# Substitutions in a minibinder against a bacterial four-helix bundle protein

A leucine just past a proline-rich loop was the most distinctive residue of this site, on a bacterial four-helix bundle protein. The starting binder, a three-helix design of 63 residues, surrounded it with aromatic and aliphatic side chains.

Target sequence: MKKASVITEKSYVFALKVVALARAIRKQGEYELASQLIRSGTSIGANVEEAQNGFSRADFIAKIGIALKEAAETRYWLRLLRDSQLSPKDNISQAILDVEELHRILASIVKTSREKPPPQLSILHPQLSAKRLRS

Starting binder sequence: MEEIENKIIAYMIYRLGDAMDNGEDPEDVIDKFVAELKENGLESYFSEEEVRELMSEFWEILQ

The predicted pose of the binder on its target:
Amino acid sequence: MKKASVITEKSYVFALKVVALARAIRKQGEYELASQLIRSGTSIGANVEEAQNGFSRADFIAKIGIALKEAAETRYWLRLLRDSQLSPKDNISQAILDVEELHRILASIVKTSREKPPPQLSILHPQLSAKRLRS
Amino acid sequence: MEEIENKIIAYMIYRLGDAMDNGEDPEDVIDKFVAELKENGLESYFSEEEVRELMSEFWEILQ
Repeated sequence: MKKASVITEKSYVFALKVVALARAIRKQGEYELASQLIRSGTSIGANVEEAQNGFSRADFIAKIGIALKEAAETRYWLRLLRDSQLSPKDNISQAILDVEELHRILASIVKTSREKPPPQLSILHPQLSAKRLRS
Repeated sequence: MEEIENKIIAYMIYRLGDAMDNGEDPEDVIDKFVAELKENGLESYFSEEEVRELMSEFWEILQ
């Protein structure tokens, strides 16, 4: 909960930086990579926000896990843009550090919030519900 | 977005985190999870290939 509040703020601030970066990259004529960056970079905060609205621990962890995947993808696009010299150098390097910080926070949230021991998948087989919904 | 799909994703993460804590081989953990998925008829939510890809990715990004 408290870690999720911090991550909510940081991921939103990061999303704003990504929007600004993507606009700058588009002005330099690179539209495709800018679009990839903005989609993945803003999805981190979107999934964090959805995690806050989840009804269960599993919903929360799943959304944080997806945010982690988006953070990894965002880091890839940022490194690609940096190494291809398609963006302002200093802004990209800082964004890489920022997404690496988000990654560490998200990973920490998963490690401290996951259910132990792991539940068995057998509890996810609602046969009565499936029978009721057949028609 | 479905509750069951989210639970399956969360359980992948739970199993991998437990494996990291205990120094277990991720391939063994993934094999067992796939077997459980099949045993419980949950392949309609995630195929074996999707589970292996997701769990391998989660293992890498959670390290």

That leucine was target L121. Binder helix 1 ran from target A58 and A62 to the loop around R114 and P119, helix 2 covered L121, and helix 3 lay against L68 and K69. Every structure here was computed, and every verdict on binding came from a prediction about the interface, not from a measurement. Each variant was built on the current lead, the best design up to that point, and compared with it.

## 1. E36→K and G41→A

Together, E36→K and G41→A were computed to be strongly unfavorable. In helix 2, binder E36 had rested against target L121 and hydrogen-bonded to its backbone, while loop residue G41 had no stable contact. Lysine cannot accept a hydrogen bond as glutamate does, but the variant had no reliable pose, and neither substitution could be singled out.

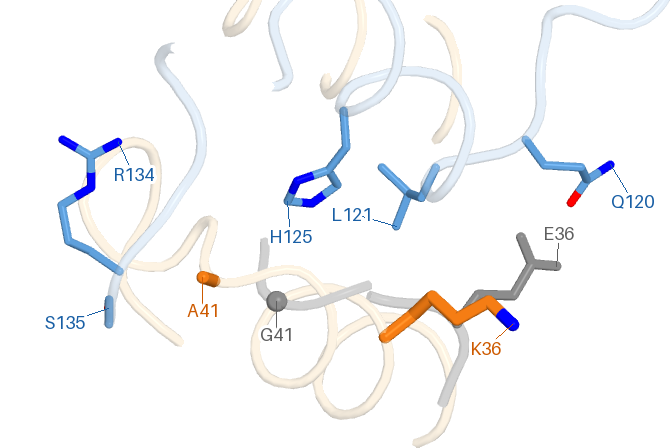
Binder E36→K and G41→A with target Q120, L121 and H125, showing old side chains in gray, new ones in orange and target residues in blue. Dashes in these pictures mark polar contacts in a single prediction; the text counts only contacts that most of the models share.

## 2. Y14→S

With Y14→S, the binder was far less likely to bind, by the model. Its helix 1 tyrosine had bridged target I61 and the loop residues R114, E115, P118 and P119. Serine was probably too small and polar to fill that space, and the complex could no longer be placed with confidence.

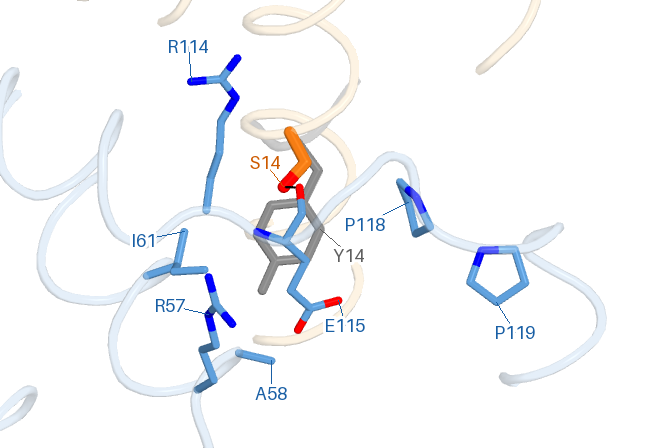
Binder Y14→S with target I61, R114, E115, P118 and P119.

## 3. I61→A

The calculation favored I61→A, which became the current lead. In binder helix 3, alanine kept the isoleucine's contact with target L68 and its backbone hydrogen bond to H103, but no longer reached K69. A small residue that suits helices may have seated more easily here, although the contacts showed no gain.

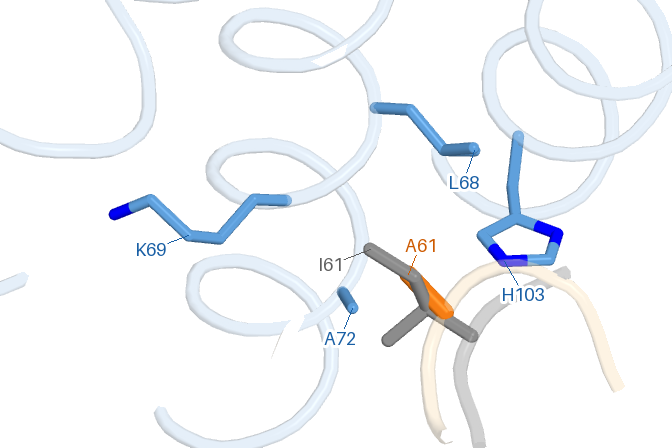
Binder I61→A with target L68, K69, A72 and H103.

## 4. N40→E

N40→E was computed to be unfavorable and was dropped. The binder's helix 2 asparagine had touched target S122, and glutamate reached L121 as well. Elsewhere, binder F58 gained target I66, while binder G17 lost its backbone hydrogen bond to target R114. An extra charge beside the hydrophobic L121 may have been costly.

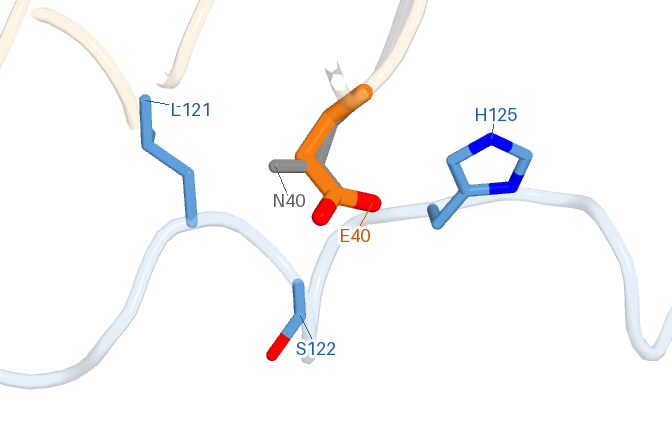
Binder N40→E with target L121, S122 and H125.

## 5. G17→L

G17→L made binding more likely, by the model, and joined A61 in the current lead. Binder G17, in helix 1, had offered only a backbone hydrogen bond to target R114. Leucine instead lay against V110, K111 and R114, plausibly covering the valine and the nonpolar stems of the two basic residues. Binder F58 also gained target I66, while binder L62 lost target V110.

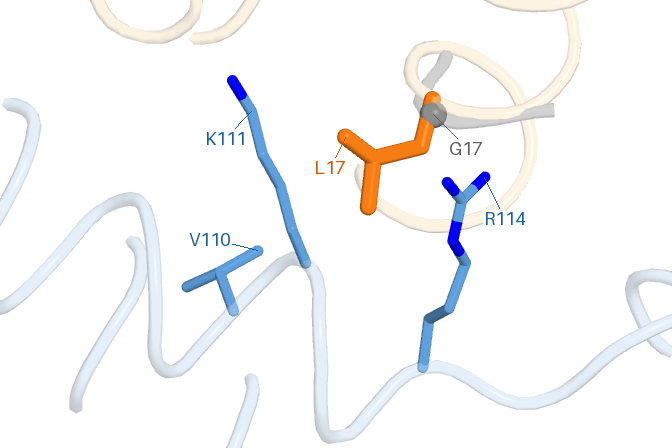
Binder G17→L with target V110, K111 and R114.

## 6. F33→L and E57→D

The pair F33→L and E57→D was heavily disfavored by the calculation. In binder helix 2, leucine lost the phenylalanine's contact with target L121. In helix 3, aspartate still touched target K69 but lacked the glutamate's salt bridge. Helix 1 also lost contacts with target P118 and P119. Both new side chains seemed too short, but their costs could not be separated.

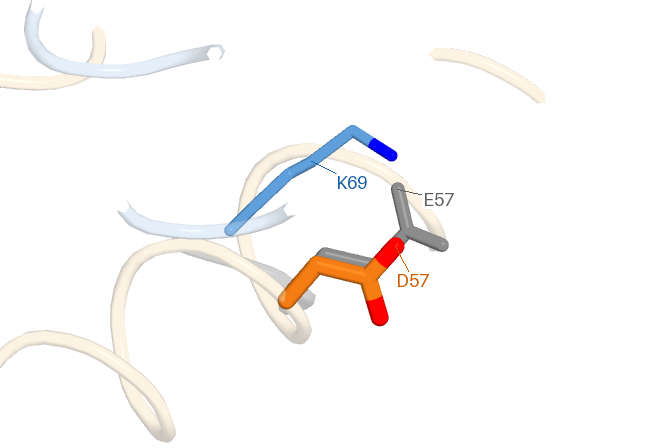
Binder E57→D with target K69.

## 7. L62→F

L62→F was disfavored by the calculation. Binder L62, near the end of helix 3, had touched target L68, and phenylalanine added V110. The contacts did not explain the decline, so leucine stayed without an evident structural reason.

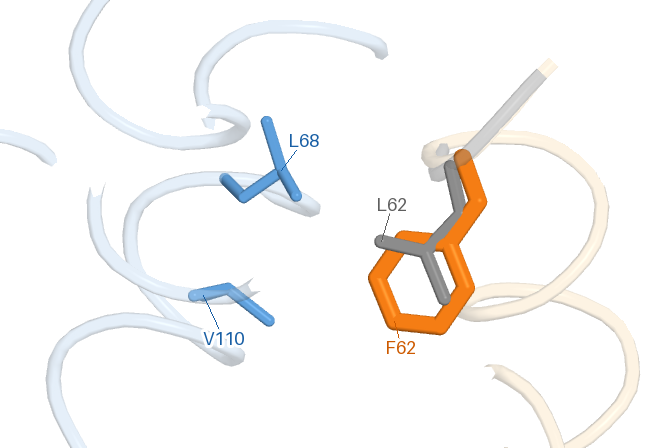
Binder L62→F with target L68 and V110.

## 8. E3→K and K7→A

Combining E3→K with K7→A was computed to be favorable, and both entered the current lead. Near the binder's N-terminus, E3 had made no lasting contact, and lysine only grazed target D59. In helix 1, A7 kept target L124 but gave up A58.

Binder E2 gained target S56 and binder L62 regained target V110, while binder A10 and Y14 left target I61. Alanine may have suited the nonpolar L124 better than lysine, but neither substitution could be credited alone.

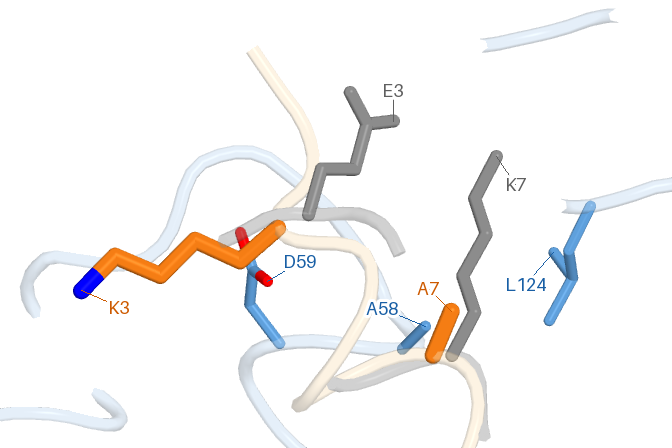
Binder K7→A and E3→K with target A58, D59 and L124.

## 9. E36→Y and F58→H

A variant carrying E36→Y and F58→H was much less likely to bind, by the model. It gave no trustworthy pose. Binder E36 had hydrogen-bonded to the backbone of target L121, and binder F58, in helix 3, had covered target G65, I66 and K69. The more polar histidine may have matched that surface poorly, though either change could have contributed.

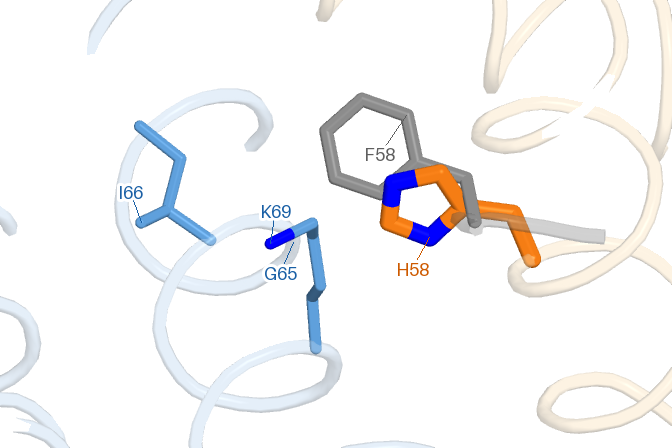
Binder F58→H with target G65, I66 and K69.

## 10. L62→F

Tried on the updated lead, L62→F was again computed to be unfavorable. Binder L62 now touched target L68, V110 and K111, with a backbone hydrogen bond to K111. Phenylalanine kept L68 and V110 but lost K111 entirely. That loss could not explain variant 7, so a poorer fit of the rigid ring was the more consistent inference.

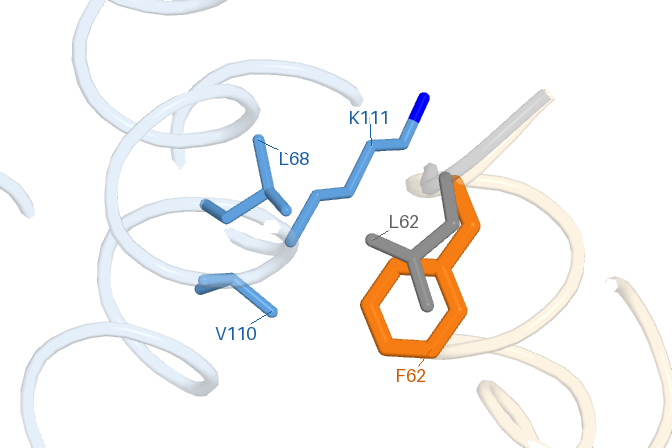
Binder L62→F with target L68, V110 and K111.

## 11. E36→Y

On its own, E36→Y was disfavored by the calculation. The binder's tyrosine still touched target L121 but lost the hydrogen bond to its backbone, and binder R15 lost its hold on target P118 and P119. Glutamate may have helped position this stretch of the target. The penalty was milder than in variant 9, suggesting that F58→H had added to the damage there.

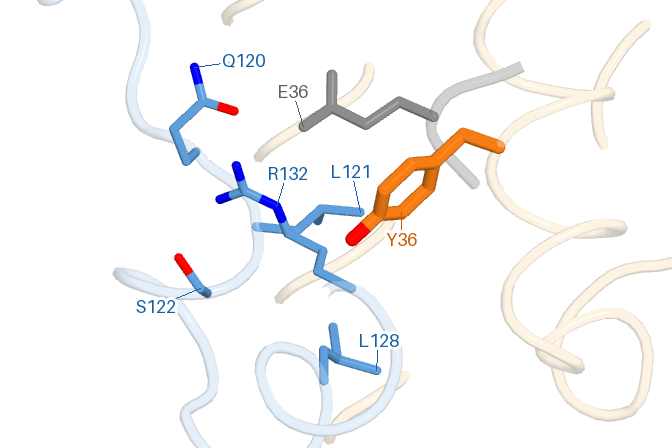
Binder E36→Y with target Q120, L121 and S122.

## 12. I9→V

I9→V left predicted binding about the same, and the current lead was kept. In binder helix 1, both side chains touched target A62, so isoleucine's extra carbon appeared to add little.

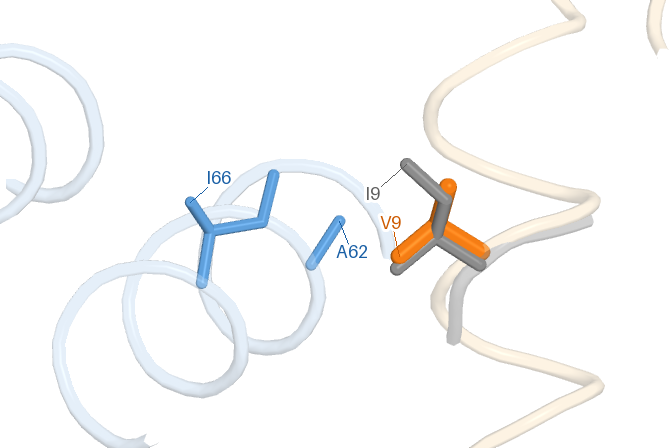
Binder I9→V with target A62 and I66.

## 13. E2→K and Y14→L

The calculation was essentially indifferent to E2→K with Y14→L, and neither was adopted. Binder K2 lost the glutamate's contacts with target S56 and A58. Binder L14 kept the tyrosine's contacts with target E115 and P119 and added I61 and S113. A loss at one position could have masked a gain at the other.

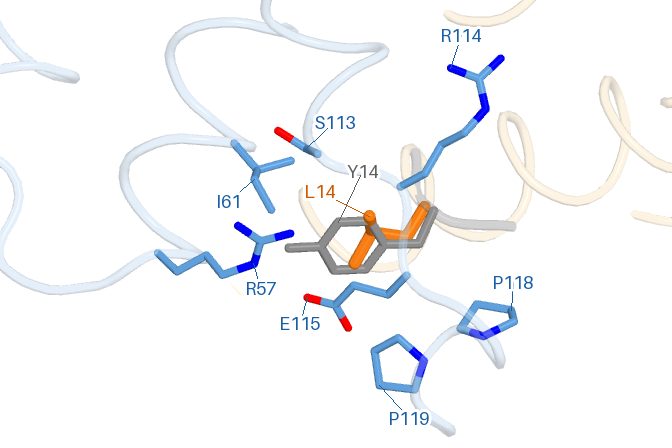
Binder Y14→L with target I61, S113, E115 and P119.

## 14. L17→R and L42→F

L17→R together with L42→F was computed to be highly unfavorable. No dependable pose emerged. Binder L17 had covered target V110, K111 and R114, where arginine would bring positive charge to an already basic patch. Binder L42, in the loop after helix 2, had touched target L121, where phenylalanine might crowd its neighbors. Either could have been responsible.

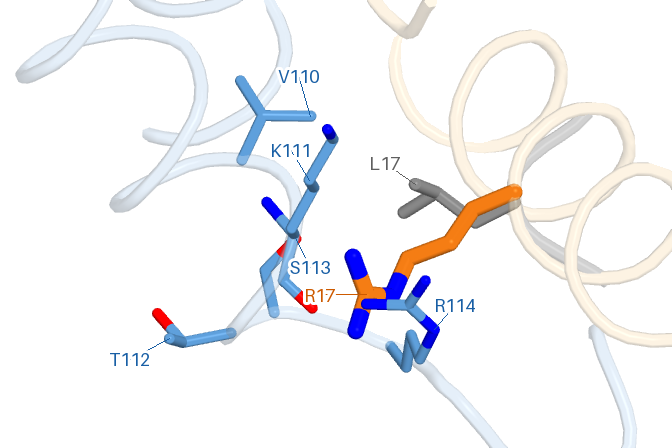
Binder L17→R, laid onto the earlier design's pose, with target V110, K111 and R114.

## 15. I13→Y and L42→Q

Pairing I13→Y with L42→Q made binding far less likely, by the model. The binder's position was left uncertain. In helix 1, I13 had met target I61, where tyrosine may have been too bulky, and glutamine put a polar group in the binder's cluster around target L121. Both substitutions at binder position 42 came with a second change, so its role remained unresolved.

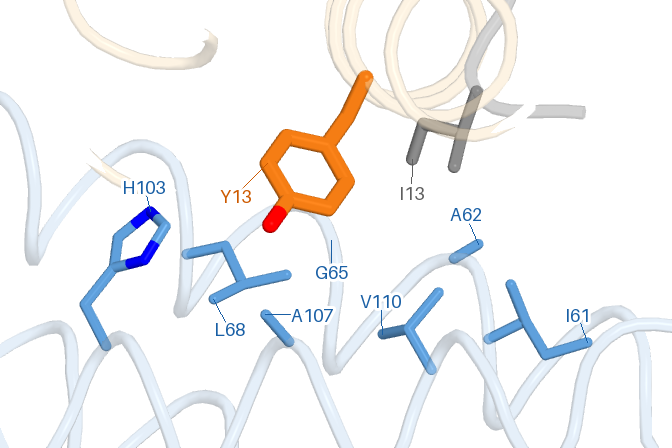
Binder I13→Y with target I61, A62, G65 and L68.

## 16. L17→G

The reversion L17→G was strongly disfavored by the calculation. Binder G17 recovered its backbone hydrogen bond to target R114 but lost the leucine's packing against V110, K111 and R114. Binder Y11 also slipped off target P119 and L124. Like variant 5, this suggested that nonpolar bulk here was worth more than the hydrogen bond.

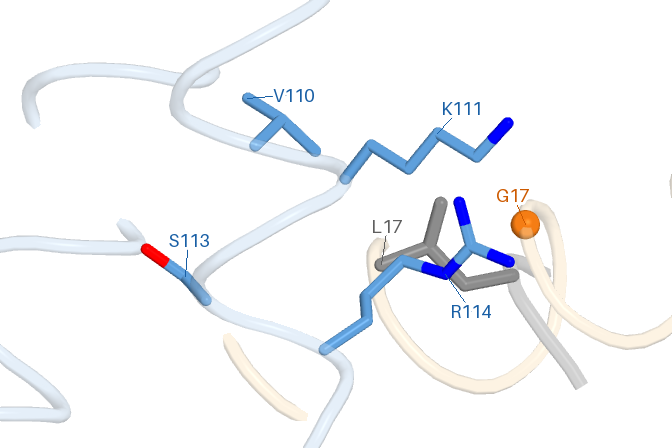
Binder L17→G with target V110, K111, S113 and R114.

## 17. Y14→L

Y14→L alone was computed to be roughly neutral, and tyrosine was retained. Binder L14 again kept target E115 and P119 and added I61 and S113. Set beside the serine result, this implied a need for hydrophobic bulk, with the aromatic ring optional. It also suggested that E2→K had mattered little in variant 13.

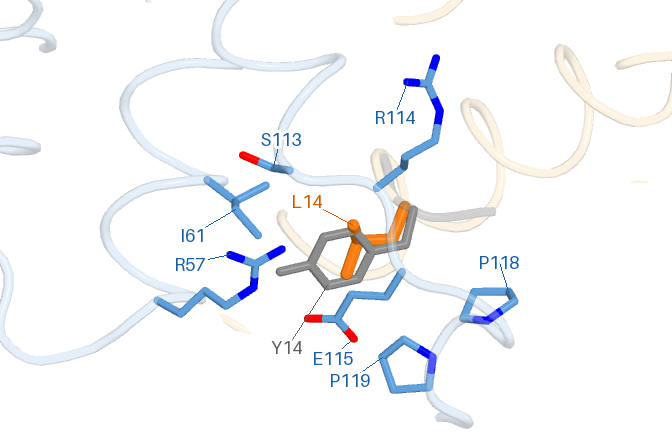
Binder Y14→L with target I61, S113, E115 and P119.

## The resulting design

The best design overall was variant 8, carrying E3→K, K7→A, G17→L and I61→A. By the model, it was far more likely to bind than the starting design, and its predicted interface was confident.

Final binder sequence: MEKIENAIIAYMIYRLLDAMDNGEDPEDVIDKFVAELKENGLESYFSEEEVRELMSEFWEALQ

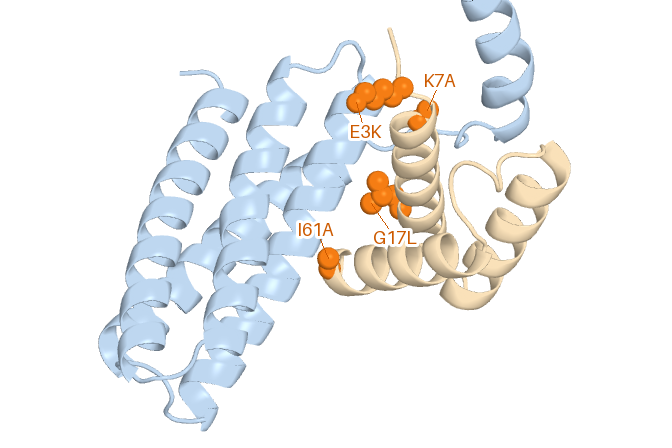
The whole final complex, with the target in pale blue, the binder in pale orange and side chains that differ from the start as orange spheres.

## What the predictions favored for this target

On binder helix 1, the predictions favored leucine at position 17, against target V110, K111 and R114, and a sizable hydrophobic residue at 14, either tyrosine or leucine. Glycine at 17 and serine at 14 carried large penalties, while position 9 accepted valine. Binder D18 and D21 formed salt bridges to the target's basic loop, but were never varied.

Target L121 was enclosed by binder Y11, F33, L37 and L42, with binder E36 hydrogen-bonded to its backbone. The predictions favored keeping that glutamate and avoiding another at binder position 40.

On binder helix 3, they favored alanine over isoleucine at 61 and leucine over phenylalanine at 62, both against target L68. Binder F58 covered target G65 and I66, and binder E57 paired with target K69.

Support for keeping binder I13, F33, L42, E57 and F58 came only from paired substitutions, as did support for introducing K3 and A7. Overall, the predictions favored well-fitted nonpolar side chains backed by specific polar contacts, and touching more target residues was not enough by itself.